The target was a bacterial carrier domain-containing protein.

Target sequence: MDIKEKLAALEDMMELDAGTLTPETLLSDIEEWDSLSALSYVVMMKDDFGKKVTGDVVRGFKTVKDIMDTME

Starting nanobody sequence: QVQLQESGGGLVQPGGSLRLSCAASGFTFSDALMSWVRQAPGEGREWVSAIRPDGSRSYYADSVKGRFTIARDNVKNTLYLLMDSLKSDDTAVYYCARFDLEADDGDFASIWGQGTQVTVSS

Here is the predicted structure of the unmutated complex.
């Protein structure tokens, strides 16, 4: 996935308009980043990337880039 | 005593419908992200659906989108799963669960129900 594809996937997961997110966007500024989005992320990582993420990793995210870096 | 108790499972024919219920007690239900998880024989657990504490947004697995509806009643402390257009692949035990990133059981669920069997067979 390239940068634009990762951003689009995250925008879709959080039901945000295209172009809303940048890698530098703070998750604390995103009202839509919540426990539902965290569940959706965990499912995406398992289904699309074959990865089982830990709660510690998810709780450690601060920026959109932090999430994007795991999406490989 | 924290409890989740599912009901409403049963045997249905393909194309049929069921409504699952989950009664919650012993915790503040309106603060919890609630979910349905299913497990078919010989398979791992799969998140089917989840719903925000306030009910404003929901998640659905691709396999059930358009067929299943999750809902919650925060007055009655009850979670629902309305299942339509059931297929044999939907046969599983369905568990009501509270999602929690701090749960260390690998499924991110801090509270589990006992499960209710749904069997879709002709």
């Amino acid at each position: 996935m390239d940068i634009k594809e990762k951003l689009a996937a995250l925008e879709d997961m959080m039901e945000l308009d295209a172009g809303t997110l940048t890698p530098e966007t703070l998750l604390s500024d995103i009202e839509e980043w919540d426990s539902l989005s965290a569940l959706s992320y965990v499912v995406m990582m398992k289904d699309d990337f074959g990865k089982k993420v830990t709660g510690d990793v998810v709780r450690g995210f601060k920026t959109v880039k932090d999430i994007m870096d795991t999406m490989e | 005593q924290v409890q989740l108790q599912e009901s409403g499972g049963g045997l249905v024919q393909p194309g049929g419908s069921l409504r699952l219920s989950c009664a919650a007690s012993g915790f503040t239900f309106s603060d919890a992200l609630m979910s349905w998880v299913r497990q078919a024989p010989g398979e791992g657990r799969e998140w089917v659906s989840a719903i925000r504490p306030d009910g404003s947004r929901s998640y659905y697995a691709d396999s059930v989108k358009g067929r299943f509806t999750i809902a919650r009643d925060n007055v009655k402390n009850t979670l629902y799963l309305l299942m339509d257009s059931l297929k044999s692949d939907d046969t599983a035990v369905y568990y009501c669960a509270r999602f929690d990133l701090e749960a260390d059981d690998g499924d991110f669920a801090s509270i589990w129900g006992q499960g209710t069997q749904v069997t879709v067979s002709s």

All structures here were computed, and the effects on binding are predictions that no experiment has tested.

The first design, Arg57Gly/Phe99Glu, lowered predicted affinity. In the nanobody's CDR2, Arg57 had formed a salt bridge with target Glu15 and hydrogen bonds to the backbone of Met13 and Met14, whereas glycine only grazed target Leu36. In CDR3, Glu99 still met target Leu39, but put a charge against a hydrophobic side chain. Either change could have been costly.

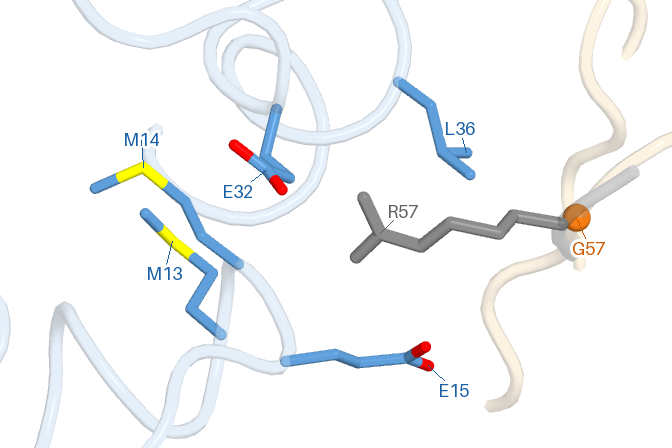
Arg57Gly, with the old side chain in gray, the new in orange, and target Met13, Met14, Glu15 and Leu36 in blue. In every panel, a dashed line is a polar contact in that particular model; the text counts only contacts that most of the models share.

With Tyr59Phe/Glu102Trp, the modelled interaction got stronger than in the starting nanobody. Tyr59 in CDR2 had rested on target Leu39 and Val43; phenylalanine, lacking the hydroxyl, also reached Leu36 and Ser40 on that helix. In CDR3, Trp102 lay against target Arg59, as glutamate had. A closer fit to the largely nonpolar helix may have helped, as may an aromatic ring beside arginine. This design became the parent sequence.

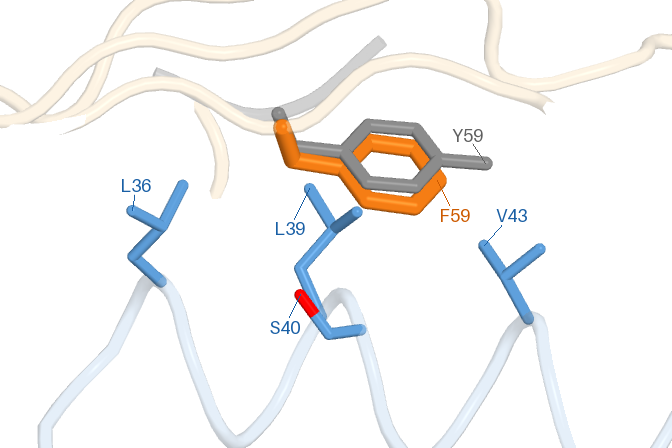
Tyr59Phe beside target Leu36, Leu39, Ser40 and Val43.

Arg57Glu/Phe99Tyr was predicted to be severely damaging. No reliable binding arrangement emerged, leaving only the old contacts to interpret. Glutamate at binder position 57 would probably repel target Glu15, the arginine's former salt-bridge partner, while Tyr99 added a hydroxyl where phenylalanine had met target Ser35 and Leu39.

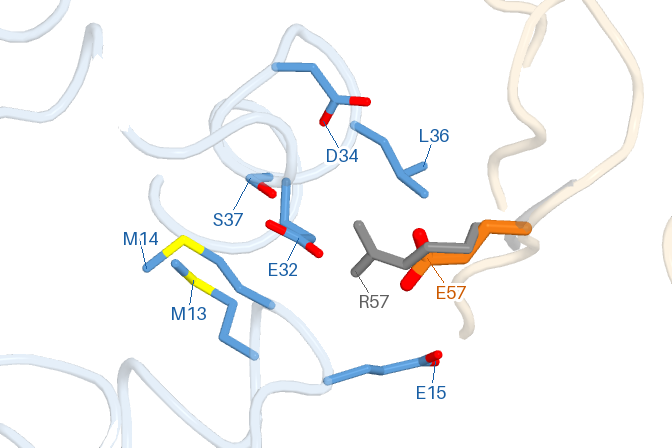
Arg57Glu laid onto the parent's pose, near target Glu15, Glu32, Asp34 and Leu36.

Predicted affinity fell sharply with Arg52Gly/Arg57Leu, and the nanobody could not be placed with confidence. These CDR2 arginines had paired with target Asp34 and Glu15, respectively, and both had touched Leu36. Removing their charges presumably left this acidic patch without partners.

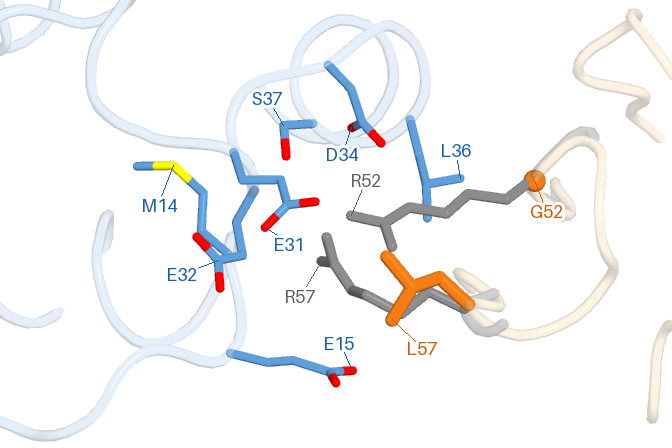
Arg52Gly/Arg57Leu superimposed on the parent's pose, with target Glu15, Asp34 and Leu36.

Leu101Tyr/Gly106Ser, both in CDR3, weakened the modelled interaction. Tyr101 kept leucine's contacts with target Ala38 and Val58 and its backbone hydrogen bond to Arg59, and added packing against Ser35 and Arg59. Ser106 brushed target Lys52, where glycine had made no lasting contact. The contacts did not explain the decline, and touching more of the target brought no advantage here.

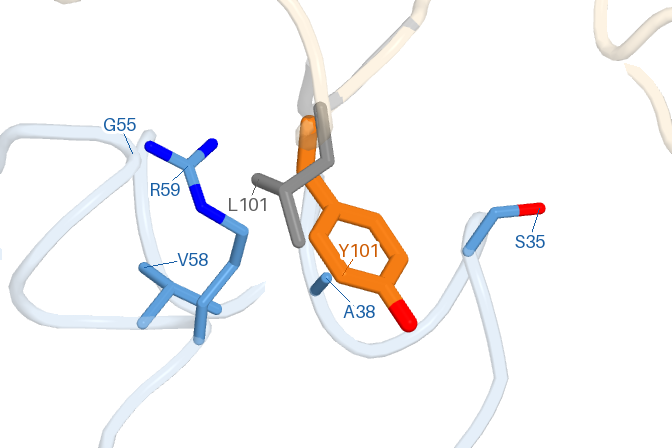
Leu101Tyr among target Ser35, Ala38, Val58 and Arg59.

Ile51Leu/Phe108Ser brought a large decrease in predicted affinity. Phe108 in CDR3 had covered target Val42, Thr54 and Gly55, but the small, polar serine scarcely reached Val42. In CDR2, position 51 lost its faint touch on target Leu36, and Phe59 came away from target Leu39. Lost hydrophobic cover at 108 seemed the likelier cause, although it was not tested alone.

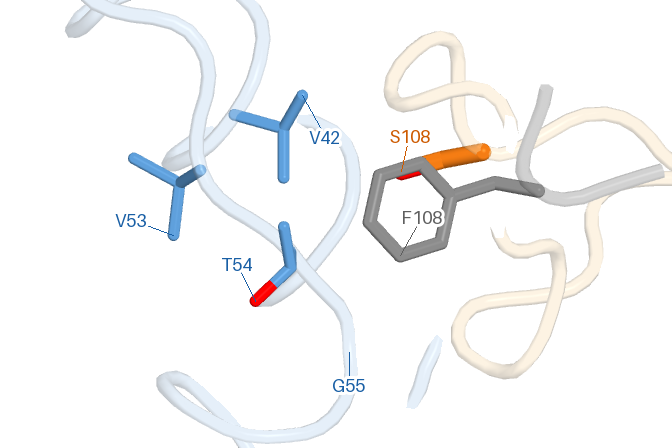
Phe108Ser facing target Val42, Thr54 and Gly55.

With Gly106Lys/Phe108Leu, predicted affinity rose markedly. Leu108 kept the hydrophobic contact with target Val42 but released Thr54 and Gly55, and Lys106, like glycine, had no steady partner. Elsewhere, binder Ala50, Phe99 and Leu101 gained contacts with target Leu39, Ala38 and Gly55, respectively. The smaller leucine may have let CDR3 settle closer, or replacing glycine may have restrained the loop. Both substitutions joined Phe59 and Trp102 in the new parent sequence.

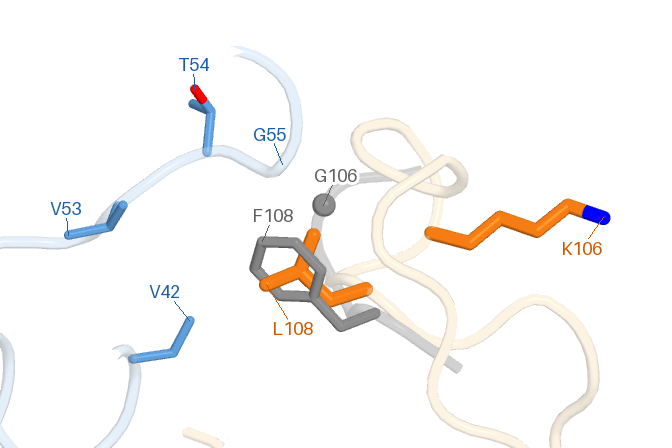
Gly106Lys/Phe108Leu with target Val42, Val53, Thr54 and Gly55.

The modelled interaction became much weaker with Arg57Asn/Leu108Phe. In this parent, Arg57 had lain against target Glu15 and Leu36 without a salt bridge. Asparagine kept the Leu36 contact and hydrogen-bonded to Glu15, but offered no positive charge. Phe108 regained target Thr54 and Gly55, while binder Leu101 lost its packing on Gly55 and Arg59, and binder Asp104 left Thr54. The ring may have competed with its CDR3 neighbours for the same surface.

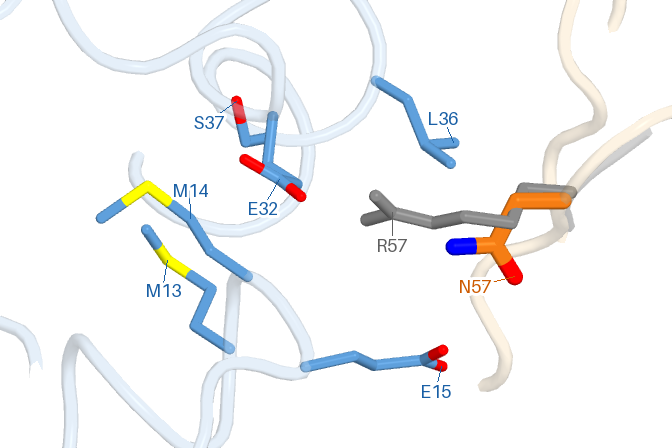
Arg57Asn near target Met13, Met14, Glu15 and Leu36.

Trp102Met/Leu108Phe decreased predicted affinity. Methionine took tryptophan's place against target Arg59. As Phe108 spread back over target Thr54 and Gly55, binder Leu101 again lost Gly55, and binder Asp104 lost both Thr54 and its hydrogen bond to the backbone of target Asp56. The repeated pattern supported the idea of crowding, though losing the tryptophan ring could also have mattered.

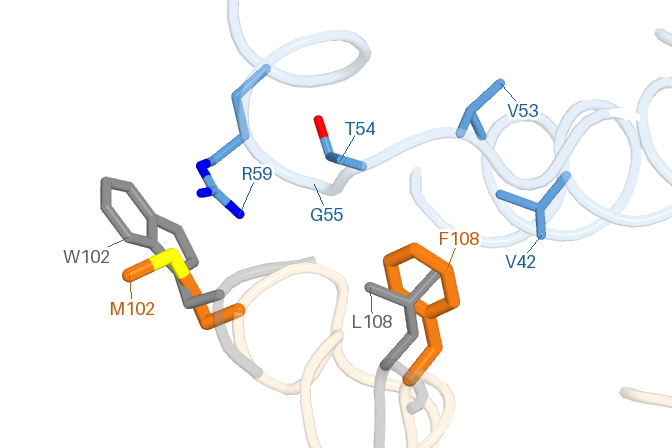
Trp102Met/Leu108Phe alongside target Val42, Thr54, Gly55 and Arg59.

For Arg57Leu/Leu108Ile, predicted affinity fell steeply, and the modelled complex was too uncertain to read. Leu57 could offer no charge to target Glu15, and isoleucine, which branches nearer the backbone, might have fitted target Val42 less well than Leu108 had.

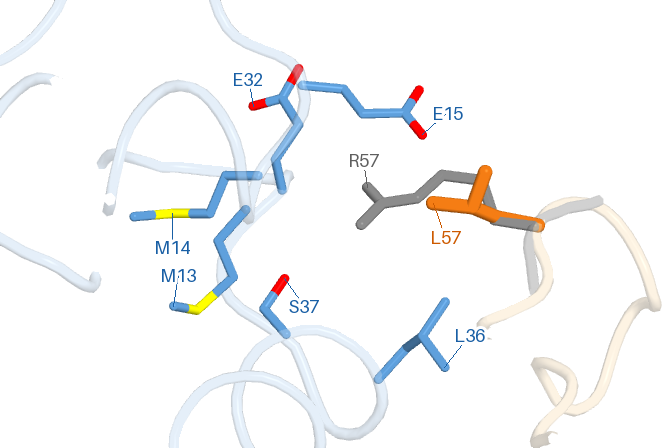
Arg57Leu placed on the parent's pose, beside target Glu15, Glu32 and Leu36.

Phe99Leu/Leu101Ile was predicted to be highly damaging. Leu99 held target Ser35 and Leu39 but lost Ala38. Ile101 gained packing and a backbone hydrogen bond with target Ser35, yet stopped packing against Gly55 and Arg59. The backbone hydrogen bond between framework Arg45 and target Lys46 also disappeared. Since both replacements were hydrophobic, side-chain shape probably mattered in this part of CDR3.

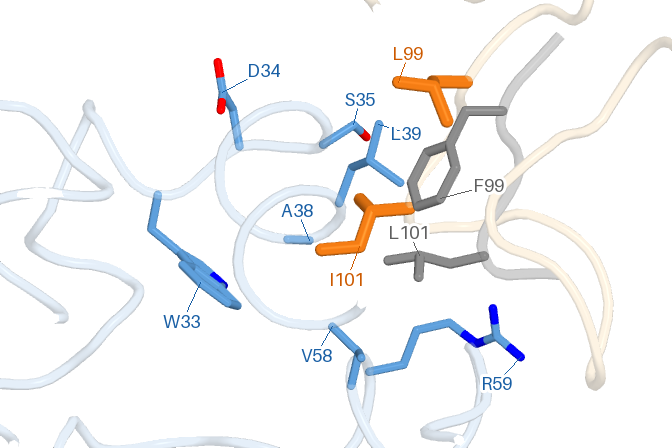
Phe99Leu/Leu101Ile amid target Ser35, Ala38, Leu39, Val58 and Arg59.

Phe59Tyr/Trp102Asp made the modelled interaction far weaker. Tyr59 touched the same target residues as phenylalanine, and Asp102 replaced tryptophan's packing on target Arg59 with a salt bridge, while binder Asp104 lost its hydrogen bond to target Asp56. These contacts hardly accounted for so large a drop. Burying a hydroxyl may have been costly, and a salt bridge does not always repay the removal of water from its charges.

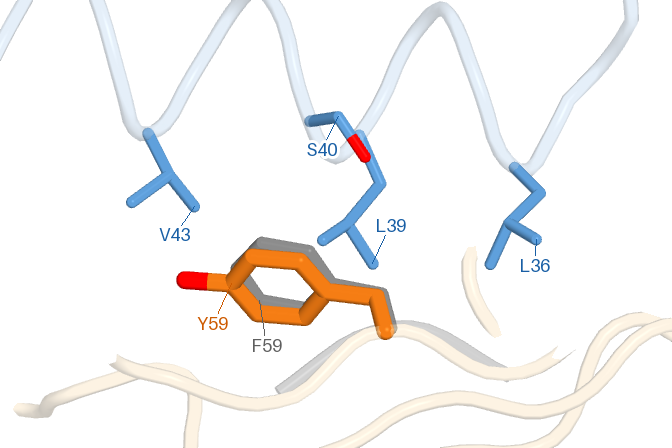
Phe59Tyr against target Leu36, Leu39, Ser40 and Val43.

Leu33Phe/Phe59Ser decreased predicted affinity greatly. In CDR1, Phe33 added target Asp34 to leucine's contacts with Ser35 and Leu36, and binder Trp102 reached target Trp33, Asp34 and Ser35. Ser59, however, kept only target Leu36, giving up Leu39, Ser40 and Val43. The gains apparently could not offset uncovering this hydrophobic stretch of helix.

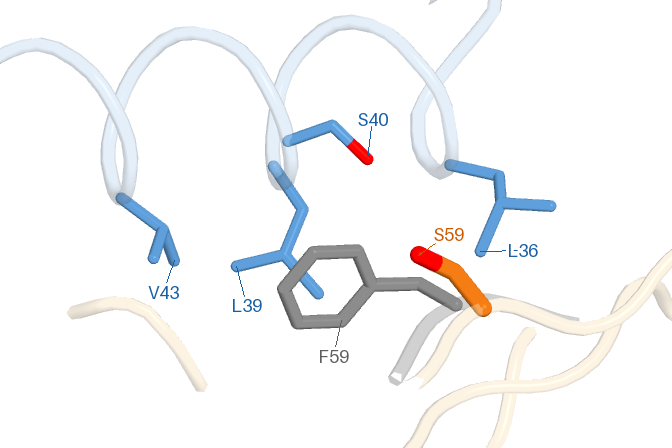
Phe59Ser with target Leu36, Leu39, Ser40 and Val43.

Under Leu33Ile/Trp102Asp, predicted affinity fell. Ile33 preserved the contacts with target Ser35 and Leu36, and Asp102 again formed a salt bridge with target Arg59. Meanwhile, binder Phe99 lost target Ala38, and binder Leu101 no longer packed against Arg59. This again suggested, without isolating the effect, that a charge pair was a poor exchange for tryptophan's broad surface.

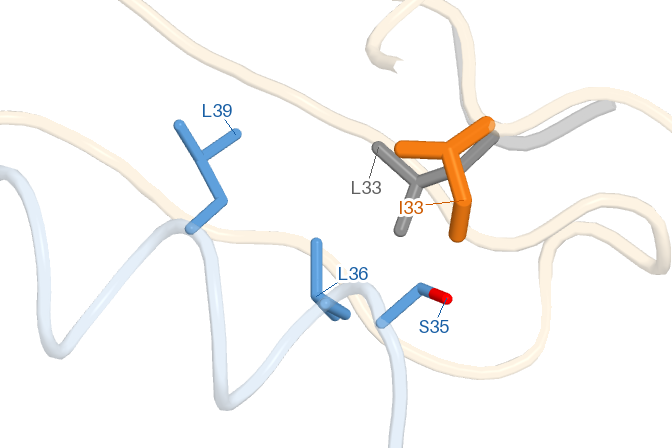
Leu33Ile next to target Ser35, Leu36 and Leu39.

Leu33Ser/Ser35Gly, both in the nanobody's CDR1, left the modelled interaction much weaker. Ser33 lost target Leu36 and only skimmed the target's Ser35, while Gly35 gave up a marginal contact with target Leu39. Binder Ala50 and Phe59 also lost Leu39, so shrinking these side chains may have shifted how the nanobody sat on the helix.

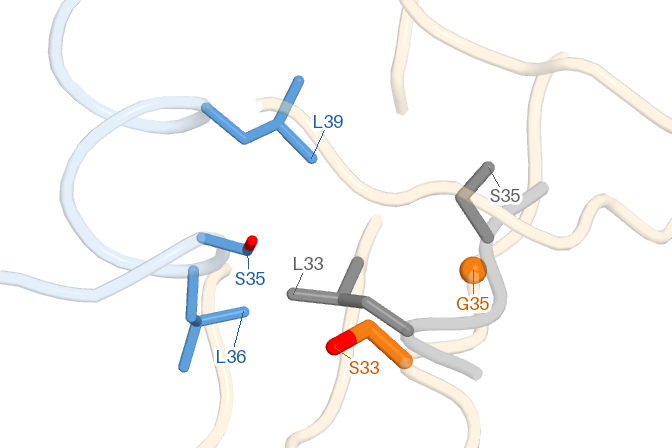
Binder Leu33Ser/Ser35Gly opposite target Ser35, Leu36 and Leu39.

Ser35Asn/Leu108Ile was predicted to be very damaging and gave no dependable complex. Binder Ser35 had lightly touched target Leu39, and Leu108 had rested on target Val42. A larger polar group or a differently branched side chain might have disturbed this nonpolar region, but the cause remained unresolved.

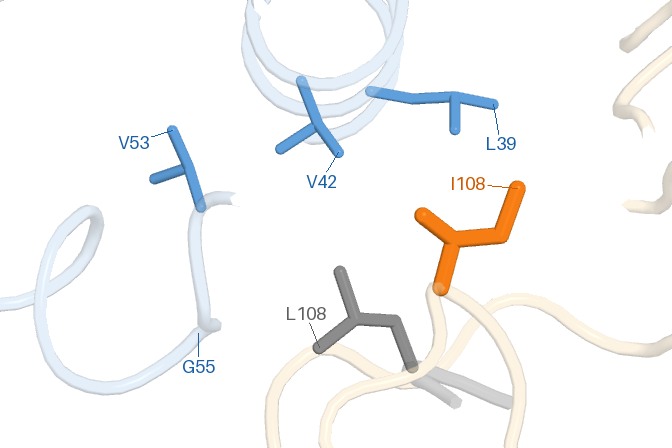
Leu108Ile overlaid on the parent's pose, near target Leu39, Val42 and Gly55.

Predicted affinity fell substantially with Leu33Ile/Arg57Ser. Ile33 again kept leucine's partners, but Ser57 lost target Glu15 and barely reached Leu36. Binder Phe99 lost target Ala38, and Leu101 lost its packing on target Gly55 and Arg59. Ile33 had appeared in a milder decline, which pointed tentatively to the missing arginine.

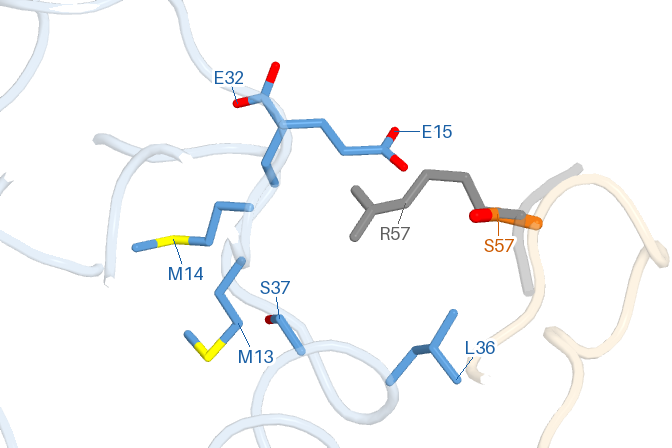
Arg57Ser beside target Met13, Met14, Glu15 and Leu36.

The best design overall carried Tyr59Phe/Glu102Trp/Gly106Lys/Phe108Leu, with a confidently modelled interface and a predicted affinity far above that of the starting nanobody.

Final sequence: QVQLQESGGGLVQPGGSLRLSCAASGFTFSDALMSWVRQAPGEGREWVSAIRPDGSRSFYADSVKGRFTIARDNVKNTLYLLMDSLKSDDTAVYYCARFDLWADDKDLASIWGQGTQVTVSS

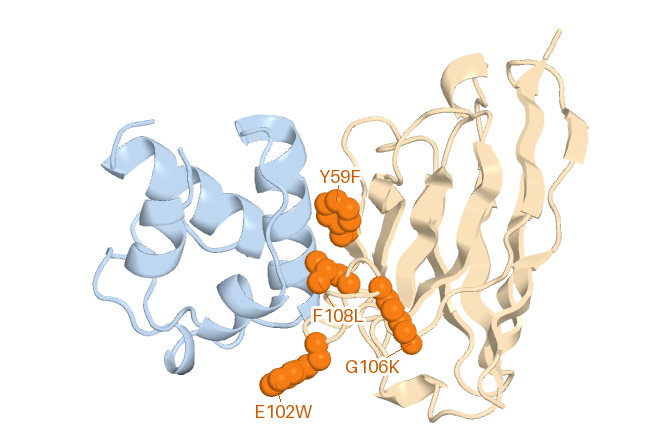
The whole final complex, with the target pale blue, the binder pale orange and the side chains that differ from the start as orange spheres.

The predictions favored hydrophobic cover for the target helix bearing Leu36, Leu39, Val42 and Val43, supplied by binder Leu33, Trp47, Ala50, Phe59, Phe99 and Leu108. Position 108 did best with leucine, apparently large enough to reach target Val42 while leaving Thr54 and Gly55 to other CDR3 residues. Around target Val58 and Arg59, the models preferred leucine at 101 and a broad aromatic side chain at 102. The acidic target residues Asp34 and Glu15 were best met by arginines at 52 and 57, and every design that replaced Arg57 lost predicted affinity.

Because substitutions came in pairs, these preferences remained inferences. Taken together, the predictions argued against removing the CDR2 positive charges, placing serine at 33, 59 or 108, restoring the ring at 108, reshaping 99 and 101, or trading Trp102 for a salt bridge.